An antibody against a charged face of a thioesterase domain

How do you grip a protein surface where charges and greasy patches sit side by side? Charged groups give up their water reluctantly and need partners in return, while the aromatic and aliphatic groups next door are best covered by something nonpolar. That is the problem posed by our target, a thioesterase domain-containing protein, at a site spanning strands, loops and a stretch of helix. Every structure and outcome here is a model's prediction, and none has been tested by experiment.

The target sequence: MIDKLAAALPTTQAKRDTTALLKGVPFAAFLGVRLELAGDELTAHLPFAPHLIGNPMIPALHGGVIGAFMEITAMAQLALHKNFEQAPKPIDVTVQYLRSGRAEETYARAIVNRVGRTVANVEVTAWQDQIAHPIATLQAHFLLA

The starting antibody Fv: VH: QVQLKQSDAELVKPGASVKISCKASGYDFTDYSMHWVKQKPEQGLDWIGYIDPNNGYTKYNEKFKDKVTLTADKSSSTASMHLNSLTSEDSAVYFCKRGLFGPPYWGQGTTLTVSS VL: DILMTQSHKFMSTSVGDRVSITCKASQDLQTYVAWYQQKPGRSPKVLIYSASKRHTGVPDRFTGSGSGTDFTLTISNVQSEDLTDYFCQQYLSTPVTFGVGTKLELK

A model of the two together, with the target as the first chain:
């Protein structure tokens, strides 16, 4: 996954080939994840689709879907930051589910706090209407090469 | 090169319906949502909604949900906006736009004039 | 809906001047703001994204600043081709919303 993301990105930021980033990630395609890159700003978009529902009574998005969406966002942001010979592996992933995701589109943005030689730290915020009122957050450390 | 080419200007009578099209080229049409924006002089720009060409999912600004229907045809890489029950308030320039975030790909605009 | 307010519909300036166009949001946007230039009969052209980052090919006399609820587009050394419309857009959430615009005119 991350190796294909890294290979797709290194050439230039002027190339808006964010879709190539995800083509090697079948689960991202199943979720319908889109990445929009404006200059160096990456915003991830999870369009709503009925197969994303975990609790049909509310309805609410599946927590696993939201978690996977944030992890994909973190990896994509990390791939913009550095070329990797091997896919980074998550070492420590903490997800906080703050409120139910409605049957609506979801957005995410990641911040790379540090990219060391062997470890990277990435934070993700996911929201639906306002970033100040997220539905979930993720913090992770990734083992690099 | 990414290009969004919209259909020609329309002059229509009140009560009619119209279809405005937006043909995409230079990228995989199904990889980005297509957004629509209405512009009236001195009232600025209004976001109408979007369609996901991959699965047909749509979202509408509440202001437009009873006025507008969005469609997409993968085989022709064409998104379309259908406006019904036209009134003079629908006279505007309508733009298609690739994606929600980040700029730079707008269609050239389609002028709709609703005149009795 | 997030309201984007541009307090001046018109601003007068001279070639060579420095002018600042402001935009206020009804809620915290962090930096999810873009600025557009639009010439008559043309589609909008992005100048600034992420509140302060210049889009590719935009002259450096255009600068954006601000965060939260208060945003500014500054044009230094105004050129005659800059005498047109400018508007802000929030892209934090849907519905995305726009300021009504500020028309920059020759004094």
């Amino acid at each position: 996954m991350i190796d294909k993301l890294a290979a797709a990105l290194p050439t230039t930021q002027a190339k808006r080939d964010t879709t190539a980033l995800l083509k090697g990630v079948p689960f991202a395609a199943f979720l319908g994840v889109r990445l929009e890159l404006a200059g160096d700003e990456l915003t991830a978009h999870l369009p709503f689709a009925p197969h994303l529902i975990g609790n049909p009574m509310i309805p609410a998005l599946h927590g696993g879907v939201i978690g996977a969406f944030m992890e994909i966002t973190a990896m994509a942001q990390l791939a913009l930051h550095k070329n990797f010979e091997q896919a980074p592996k998550p070492i420590d992933v903490t997800v906080q589910y703050l409120r139910s995701g409605r049957a609506e589109e979801t957005y995410a943005r990641a911040i790379v706090n540090r990219v060391g030689r062997t470890v990277a730290n990435v934070e993700v915020t996911a929201w639906q209407d306002q970033i100040a009122h997220p539905i979930a957050t993720l913090q992770a450390h990734f083992l690099l090469a | 090169q990414v290009q969004l080419k919209q259909s020609d200007a329309e002059l229509v009578k009140p009560g009619a319906s119209v279809k405005i099209s937006c043909k995409a080229s230079g990228y995989d049409f199904t990889d980005y949502s297509m957004h629509w924006v209405k512009q009236k002089p001195e009232q600025g720009l209004d976001w109408i909604g979007y369609i996901d060409p991959n699965n047909g999912y749509t979202k509408y600004n509440e202001k437009f949900k009873d006025k507008v229907t969005l469609t997409a045809d993968k085989s022709s890489s064409t998104a379309s906006m259908h406006l019904n029950s036209l009134t003079s308030e629908d006279s505007a320039v309508y733009f298609c736009k690739r994606g929600l975030f980040g700029p730079p790909y707008w269609g050239q605009g389609t002028t709709l004039t609703v005149s009795s | 809906d997030i309201l984007m307010t541009q307090s001046h519909k018109f601003m007068s300036t001279s070639v060579g001047d420095r002018v600042s166009i402001t935009c206020k949001a009804s809620q915290d946007l962090q930096t999810y703001v873009a600025w557009y230039q639009q010439k008559p009969g043309r589609s909008p052209k992005v100048l600034i994204y992420s509140a302060s980052k210049r889009h590719t090919g935009v002259p450096d006399r255009f600068t954006g600043s601000g965060s939260g609820t208060d945003f500014t587009l500054t044009i230094s050394n105004v050129q005659s081709e800059d005498l047109t419309d400018y508007f802000c857009q929030q892209y934090l959430s849907t519905p995305v919303t726009f300021g009504v615009g500020t028309k920059l005119e020759l004094k």

Antibody residues carry HC or LC, for heavy or light chain, and are numbered sequentially along each chain. Residues without a chain label are the target's. At the outset, the HC loops meet Arg34, Glu36, Glu105 and Tyr107, while the LC covers Ala38 to Glu41 and a patch formed by Arg109, Trp127 and Ile131. We compare each variant with its parent, the best design so far.

We begin with HC proline 104 to aspartate, in the third HC loop, where the proline makes no steady target contact. Carrying this swap, the modelled complex appears far more stable, and the variant becomes the parent. The aspartate makes no steady contact either. Elsewhere, HC Tyr57 gains packing on Pro47, while HC Phe101 loses its backbone hydrogen bond to Glu36 and its packing on Tyr107. Those changes don't explain the gain. Perhaps removing the rigid proline lets the loop settle differently.

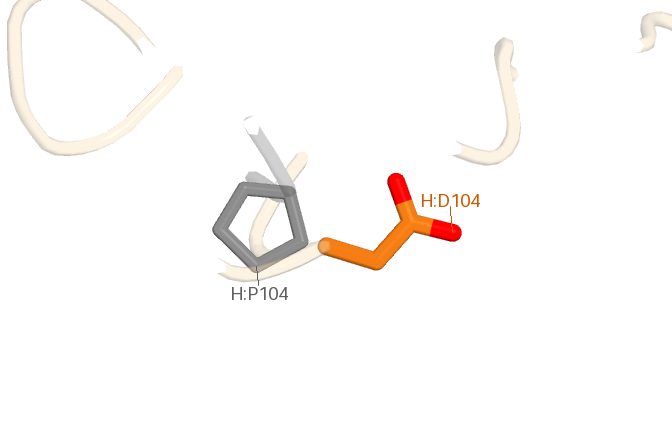
HC proline 104 to aspartate, with no target residue near enough to draw; close-ups show old side chains in gray, new ones in orange and target residues in blue. Throughout, dashed lines are the polar contacts of just the one model drawn; a bond that most other predictions lack is treated as absent in the text.

Now take HC aspartate 31 to glutamine with HC proline 53 to glutamine. The aspartate, in the first HC loop, rests on Thr19, forms a salt bridge with Lys23 and makes a backbone hydrogen bond to Arg34, which the proline only grazes. This pair is predicted to leave the antibody binding far less tightly, so the parent stays. HC Gln31 merely brushes Thr19 and Arg34, and HC Gln53 has no steady contact. HC Phe101 regains Tyr107 and LC Tyr49 bonds to Asp40, but that probably cannot repay the contacts lost without replacement at position 31.

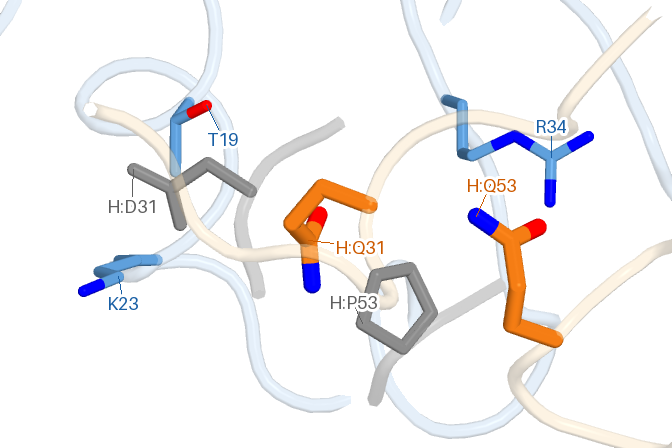
HC aspartate 31 and proline 53, each to glutamine, with Thr19, Lys23 and Arg34.

Next come HC threonine 30 to tryptophan and HC tyrosine 50 to valine. The threonine's backbone bonds to Arg34. The tyrosine, in the second HC loop, lies against His45 and Glu105 and hydrogen-bonds to the latter. In the model, these swaps appear severely detrimental to binding, and we drop them. HC Trp30 hardly reaches Arg34, HC Val50 hardly reaches Glu105, and LC hydrogen bonds to Asp129, Trp127 and Glu105 disappear. Valine lacks tyrosine's length and hydroxyl, a plausible cause, though the tryptophan may share the blame.

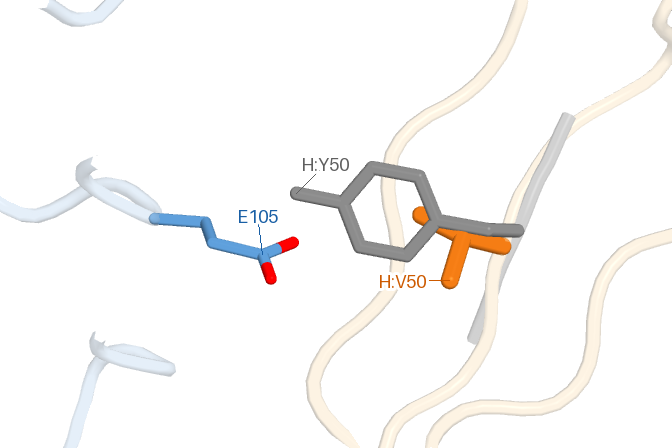
HC tyrosine 50 to valine near Glu105, with the old binder laid onto the new pose.

We return to that aspartate, with its contacts to Thr19, Lys23 and Arg34, for HC aspartate 31 to leucine plus HC glycine 99 to leucine. The glycine, in the third loop, just skims Glu36. What the pair does, by prediction, is sharply reduce binding, and the parent stands. The model finds no reliable placement for the antibody, so we cannot read new contacts. A leucine may simply not fit where the glycine sits.

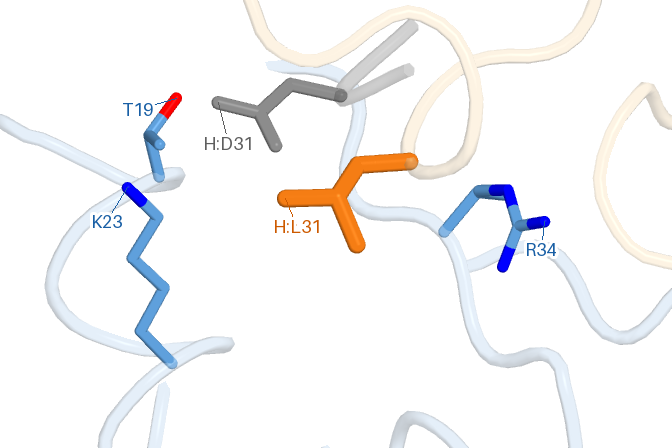
HC aspartate 31 to leucine, with Thr19, Lys23 and Arg34.

Consider HC leucine 100 to glycine with HC glycine 102 to asparagine. The leucine's backbone bonds to Glu36, and the glycine has no steady contact. The computed verdict against this target: strongly unfavorable, so neither is kept. The docking becomes uncertain. Adding one glycine and removing another could change the loop's preferred shape, displacing the backbone that meets Glu36.

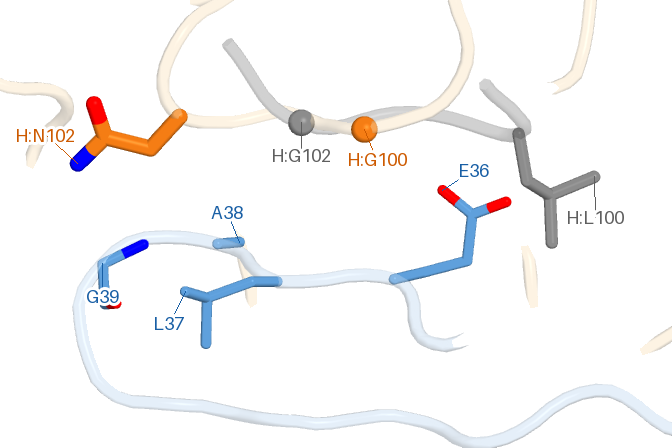
HC leucine 100 to glycine and glycine 102 to asparagine, laid onto the parent's pose, with Glu36, Leu37, Ala38 and Gly39.

Over on the other chain is LC tyrosine 49 to lysine. This framework tyrosine lies across Ala38 and Gly39. With the lysine, the predicted complex appears far less stable than the parent, which we retain. No trustworthy pose emerges. A positive charge near Asp40 might sound attractive, but a flexible lysine probably cannot replace a flat ring resting on two small residues.

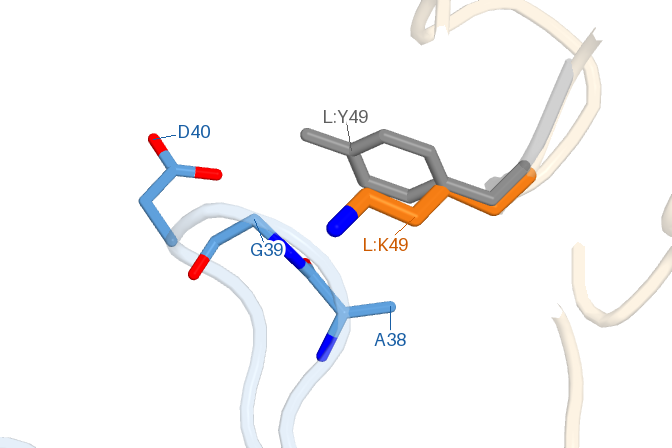
LC tyrosine 49 to lysine, laid onto the parent's pose, with Ala38, Gly39 and Asp40.

In the first LC loop we have LC glutamine 30 to arginine and LC threonine 31 to leucine. The glutamine leans on Ile131, and the threonine hydrogen-bonds to Arg109. We expect this pair to leave the antibody binding much less tightly, and set it aside. The binding orientation is unresolved. Leucine's side chain cannot hydrogen-bond, and the new arginine brings positive charge near Arg109, so either could be responsible.

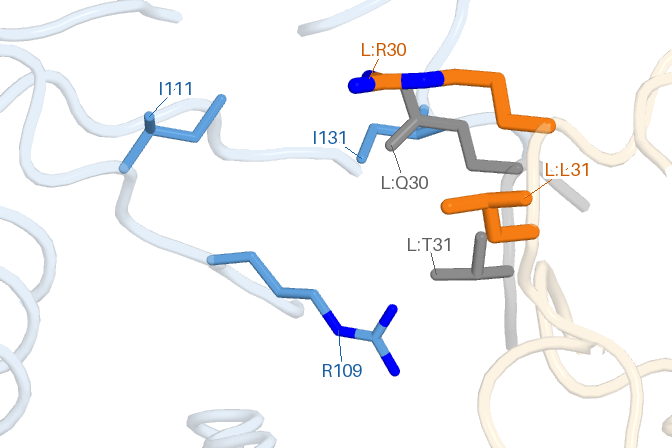
LC glutamine 30 to arginine and threonine 31 to leucine, with Arg109, Ile111 and Ile131.

What about LC tyrosine 49 to tryptophan, again replacing the ring over Ala38 and Gly39? In the prediction this swap appears highly detrimental, so the tyrosine stays. The model cannot place the antibody with confidence. Taken with the lysine result, this suggests that the site suits tyrosine's particular size and shape, and that being aromatic is not enough.

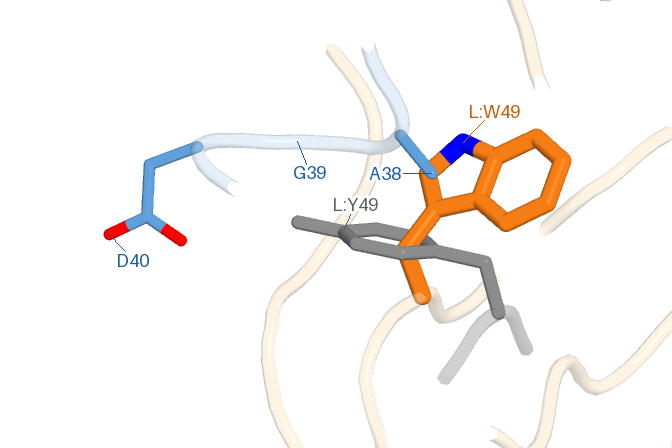
LC tyrosine 49 to tryptophan, with Ala38, Gly39 and Asp40.

Another variant combines HC tyrosine 57 to valine with LC leucine 92 to isoleucine. The tyrosine covers Pro47 and Phe48. The leucine, in the third LC loop, nestles against Trp127 and Ile131, its backbone bonded to Trp127. Basically, the pair greatly reduces predicted binding, and the parent is unchanged. We get no dependable pose. Losing the aromatic ring looks the more drastic change, but we cannot separate the two.

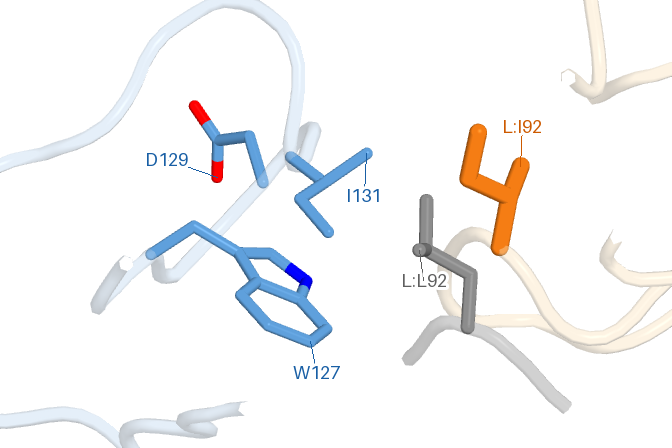
LC leucine 92 to isoleucine, with Trp127, Asp129 and Ile131.

Then there is HC serine 33 to aspartate with LC leucine 92 to tyrosine. The serine sits at the edge of contact with Glu36, and the leucine holds Trp127 and Ile131 as before. For this target, the prediction is very unfavorable, and both are discarded. The complex has no well-defined arrangement. The aspartate may repel Glu36, or the tyrosine may crowd Trp127.

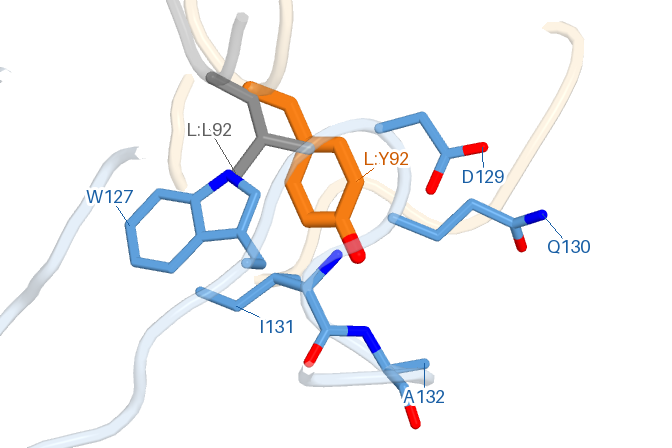
LC leucine 92 to tyrosine, laid onto the parent's pose, with Trp127, Asp129, Gln130, Ile131 and Ala132.

Now we pair HC tyrosine 50 to leucine with HC tyrosine 57 to serine. The first ring engages His45 and Glu105, the second Pro47 and Phe48. Carrying both swaps, the computed complex appears much less stable, so we stay with the parent. Its geometry is uncertain too. Every variant that removes either tyrosine fares badly, which suggests these rings matter, although neither is ever changed alone.

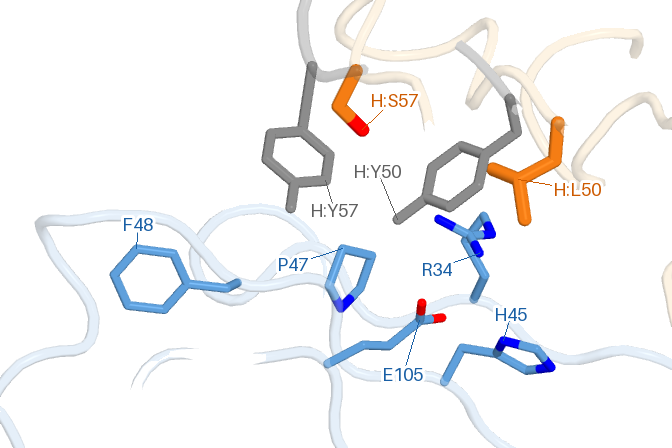
HC tyrosine 50 to leucine and tyrosine 57 to serine, with Arg34, His45, Pro47, Phe48 and Glu105.

Take LC leucine 92 to valine with LC threonine 94 to isoleucine. The leucine contacts Trp127 and Ile131. The threonine hydrogen-bonds to Glu105 and Tyr107, and its backbone also bonds to Tyr107. These swaps are predicted to leave the antibody binding more tightly, giving us a new parent. LC Val92 keeps the leucine's contacts, while LC Ile94 packs against Glu105 and preserves the backbone bond. Away from the swaps, HC Lys59 loses its salt bridge to Glu105, HC Tyr57 leaves Pro47, and LC Gln27 lets go of Asp129. A snugger nonpolar fit may outweigh these losses, though the contacts alone don't establish that or tell us which swap helps.

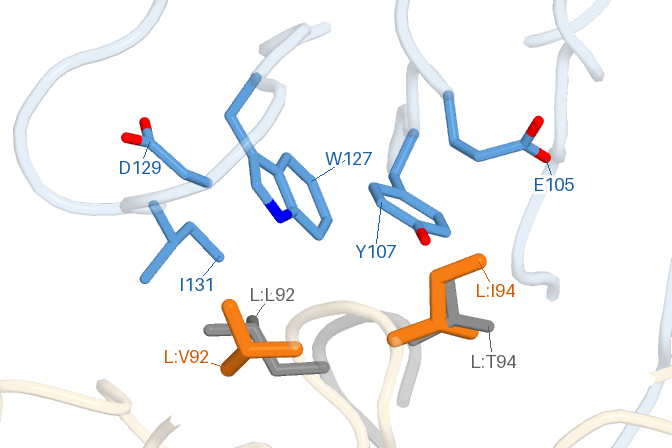
LC leucine 92 to valine and threonine 94 to isoleucine, with Glu105, Tyr107, Trp127, Asp129 and Ile131.

On that parent, we try HC aspartate 28 to glutamate and HC glycine 99 to histidine. These residues lightly touch Lys23 and Glu36, respectively. The swaps appear heavily detrimental to modelled binding and are not carried forward. No convincing pose results. The glutamate keeps the charge, and both variants that enlarge HC Gly99 do poorly, so suspicion falls on crowding there, without proof.

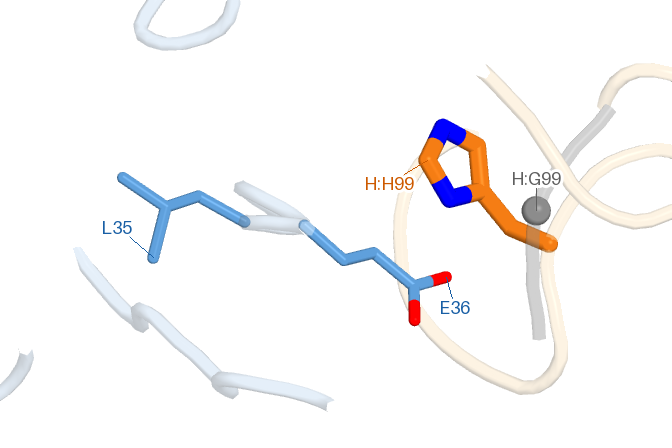
HC glycine 99 to histidine, with Leu35 and Glu36.

Here is HC aspartate 31 to tyrosine with HC leucine 100 to glutamine. In the current parent, the aspartate rests on Thr19 and its backbone bonds to Arg34, while the leucine's backbone bonds to Glu36. What this pair does is boost predicted binding, and we keep it. HC Tyr31 spreads across Thr19, Leu22 and Lys23, though the Arg34 bond goes. HC Gln100 retains the Glu36 bond and adds packing on Tyr107. HC Tyr57 also gains a hydrogen bond to Glu105, and LC Tyr32 packs on and bonds to Thr43. A broad ring may cover the helix better than the aspartate or the earlier substitutes, but the credit belongs to the pair.

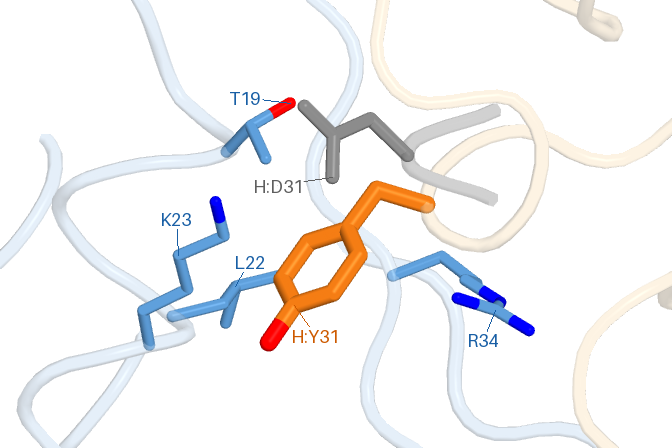
HC aspartate 31 to tyrosine, with Thr19, Leu22, Lys23 and Arg34.

That variant is the best overall, predicted to bind far better than the start, with a confidently modelled interface. It carries HC Tyr31, Gln100 and Asp104, and LC Val92 and Ile94.

Its sequence: VH: QVQLKQSDAELVKPGASVKISCKASGYDFTYYSMHWVKQKPEQGLDWIGYIDPNNGYTKYNEKFKDKVTLTADKSSSTASMHLNSLTSEDSAVYFCKRGQFGPDYWGQGTTLTVSS VL: DILMTQSHKFMSTSVGDRVSITCKASQDLQTYVAWYQQKPGRSPKVLIYSASKRHTGVPDRFTGSGSGTDFTLTISNVQSEDLTDYFCQQYVSIPVTFGVGTKLELK

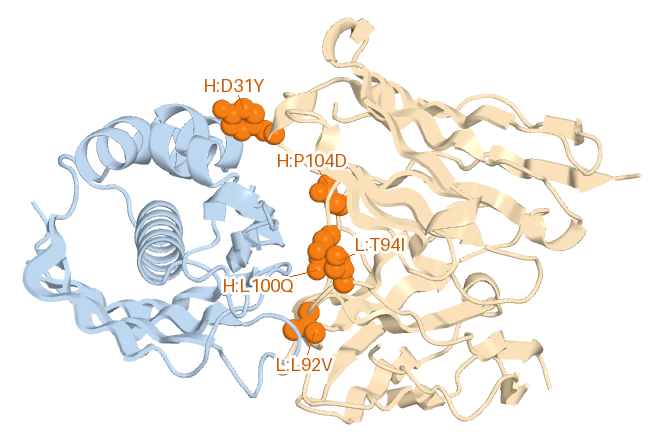
The whole final complex, target pale blue and antibody pale orange, with side chains that differ from the start as orange spheres.

So what does this target want? The predictions favor tyrosines at HC 31 over the helix, at HC 50 and 57 beside Glu105, at LC 32 against Arg109 and Trp127, and at LC 49 over Ala38 and Gly39. They favor aliphatic side chains at LC 92 and 94, and a third HC loop with aspartate at 104 that presents the backbone of HC Gln100 and Phe101 to Glu36 and their side chains to Tyr107. The best model also matches charges, pairing HC Asp28 with Lys23, HC Asp52 with Arg34, and LC Lys53 with Asp40 and Glu41. The clearest thing to avoid is lysine or tryptophan at LC 49. More tentatively, since the evidence comes from paired swaps, the predictions argue against bulk at HC 99, shuffling that loop's glycines, trimming the tyrosines at HC 50 and 57, and putting acid near Glu36 or positive charge near Arg109.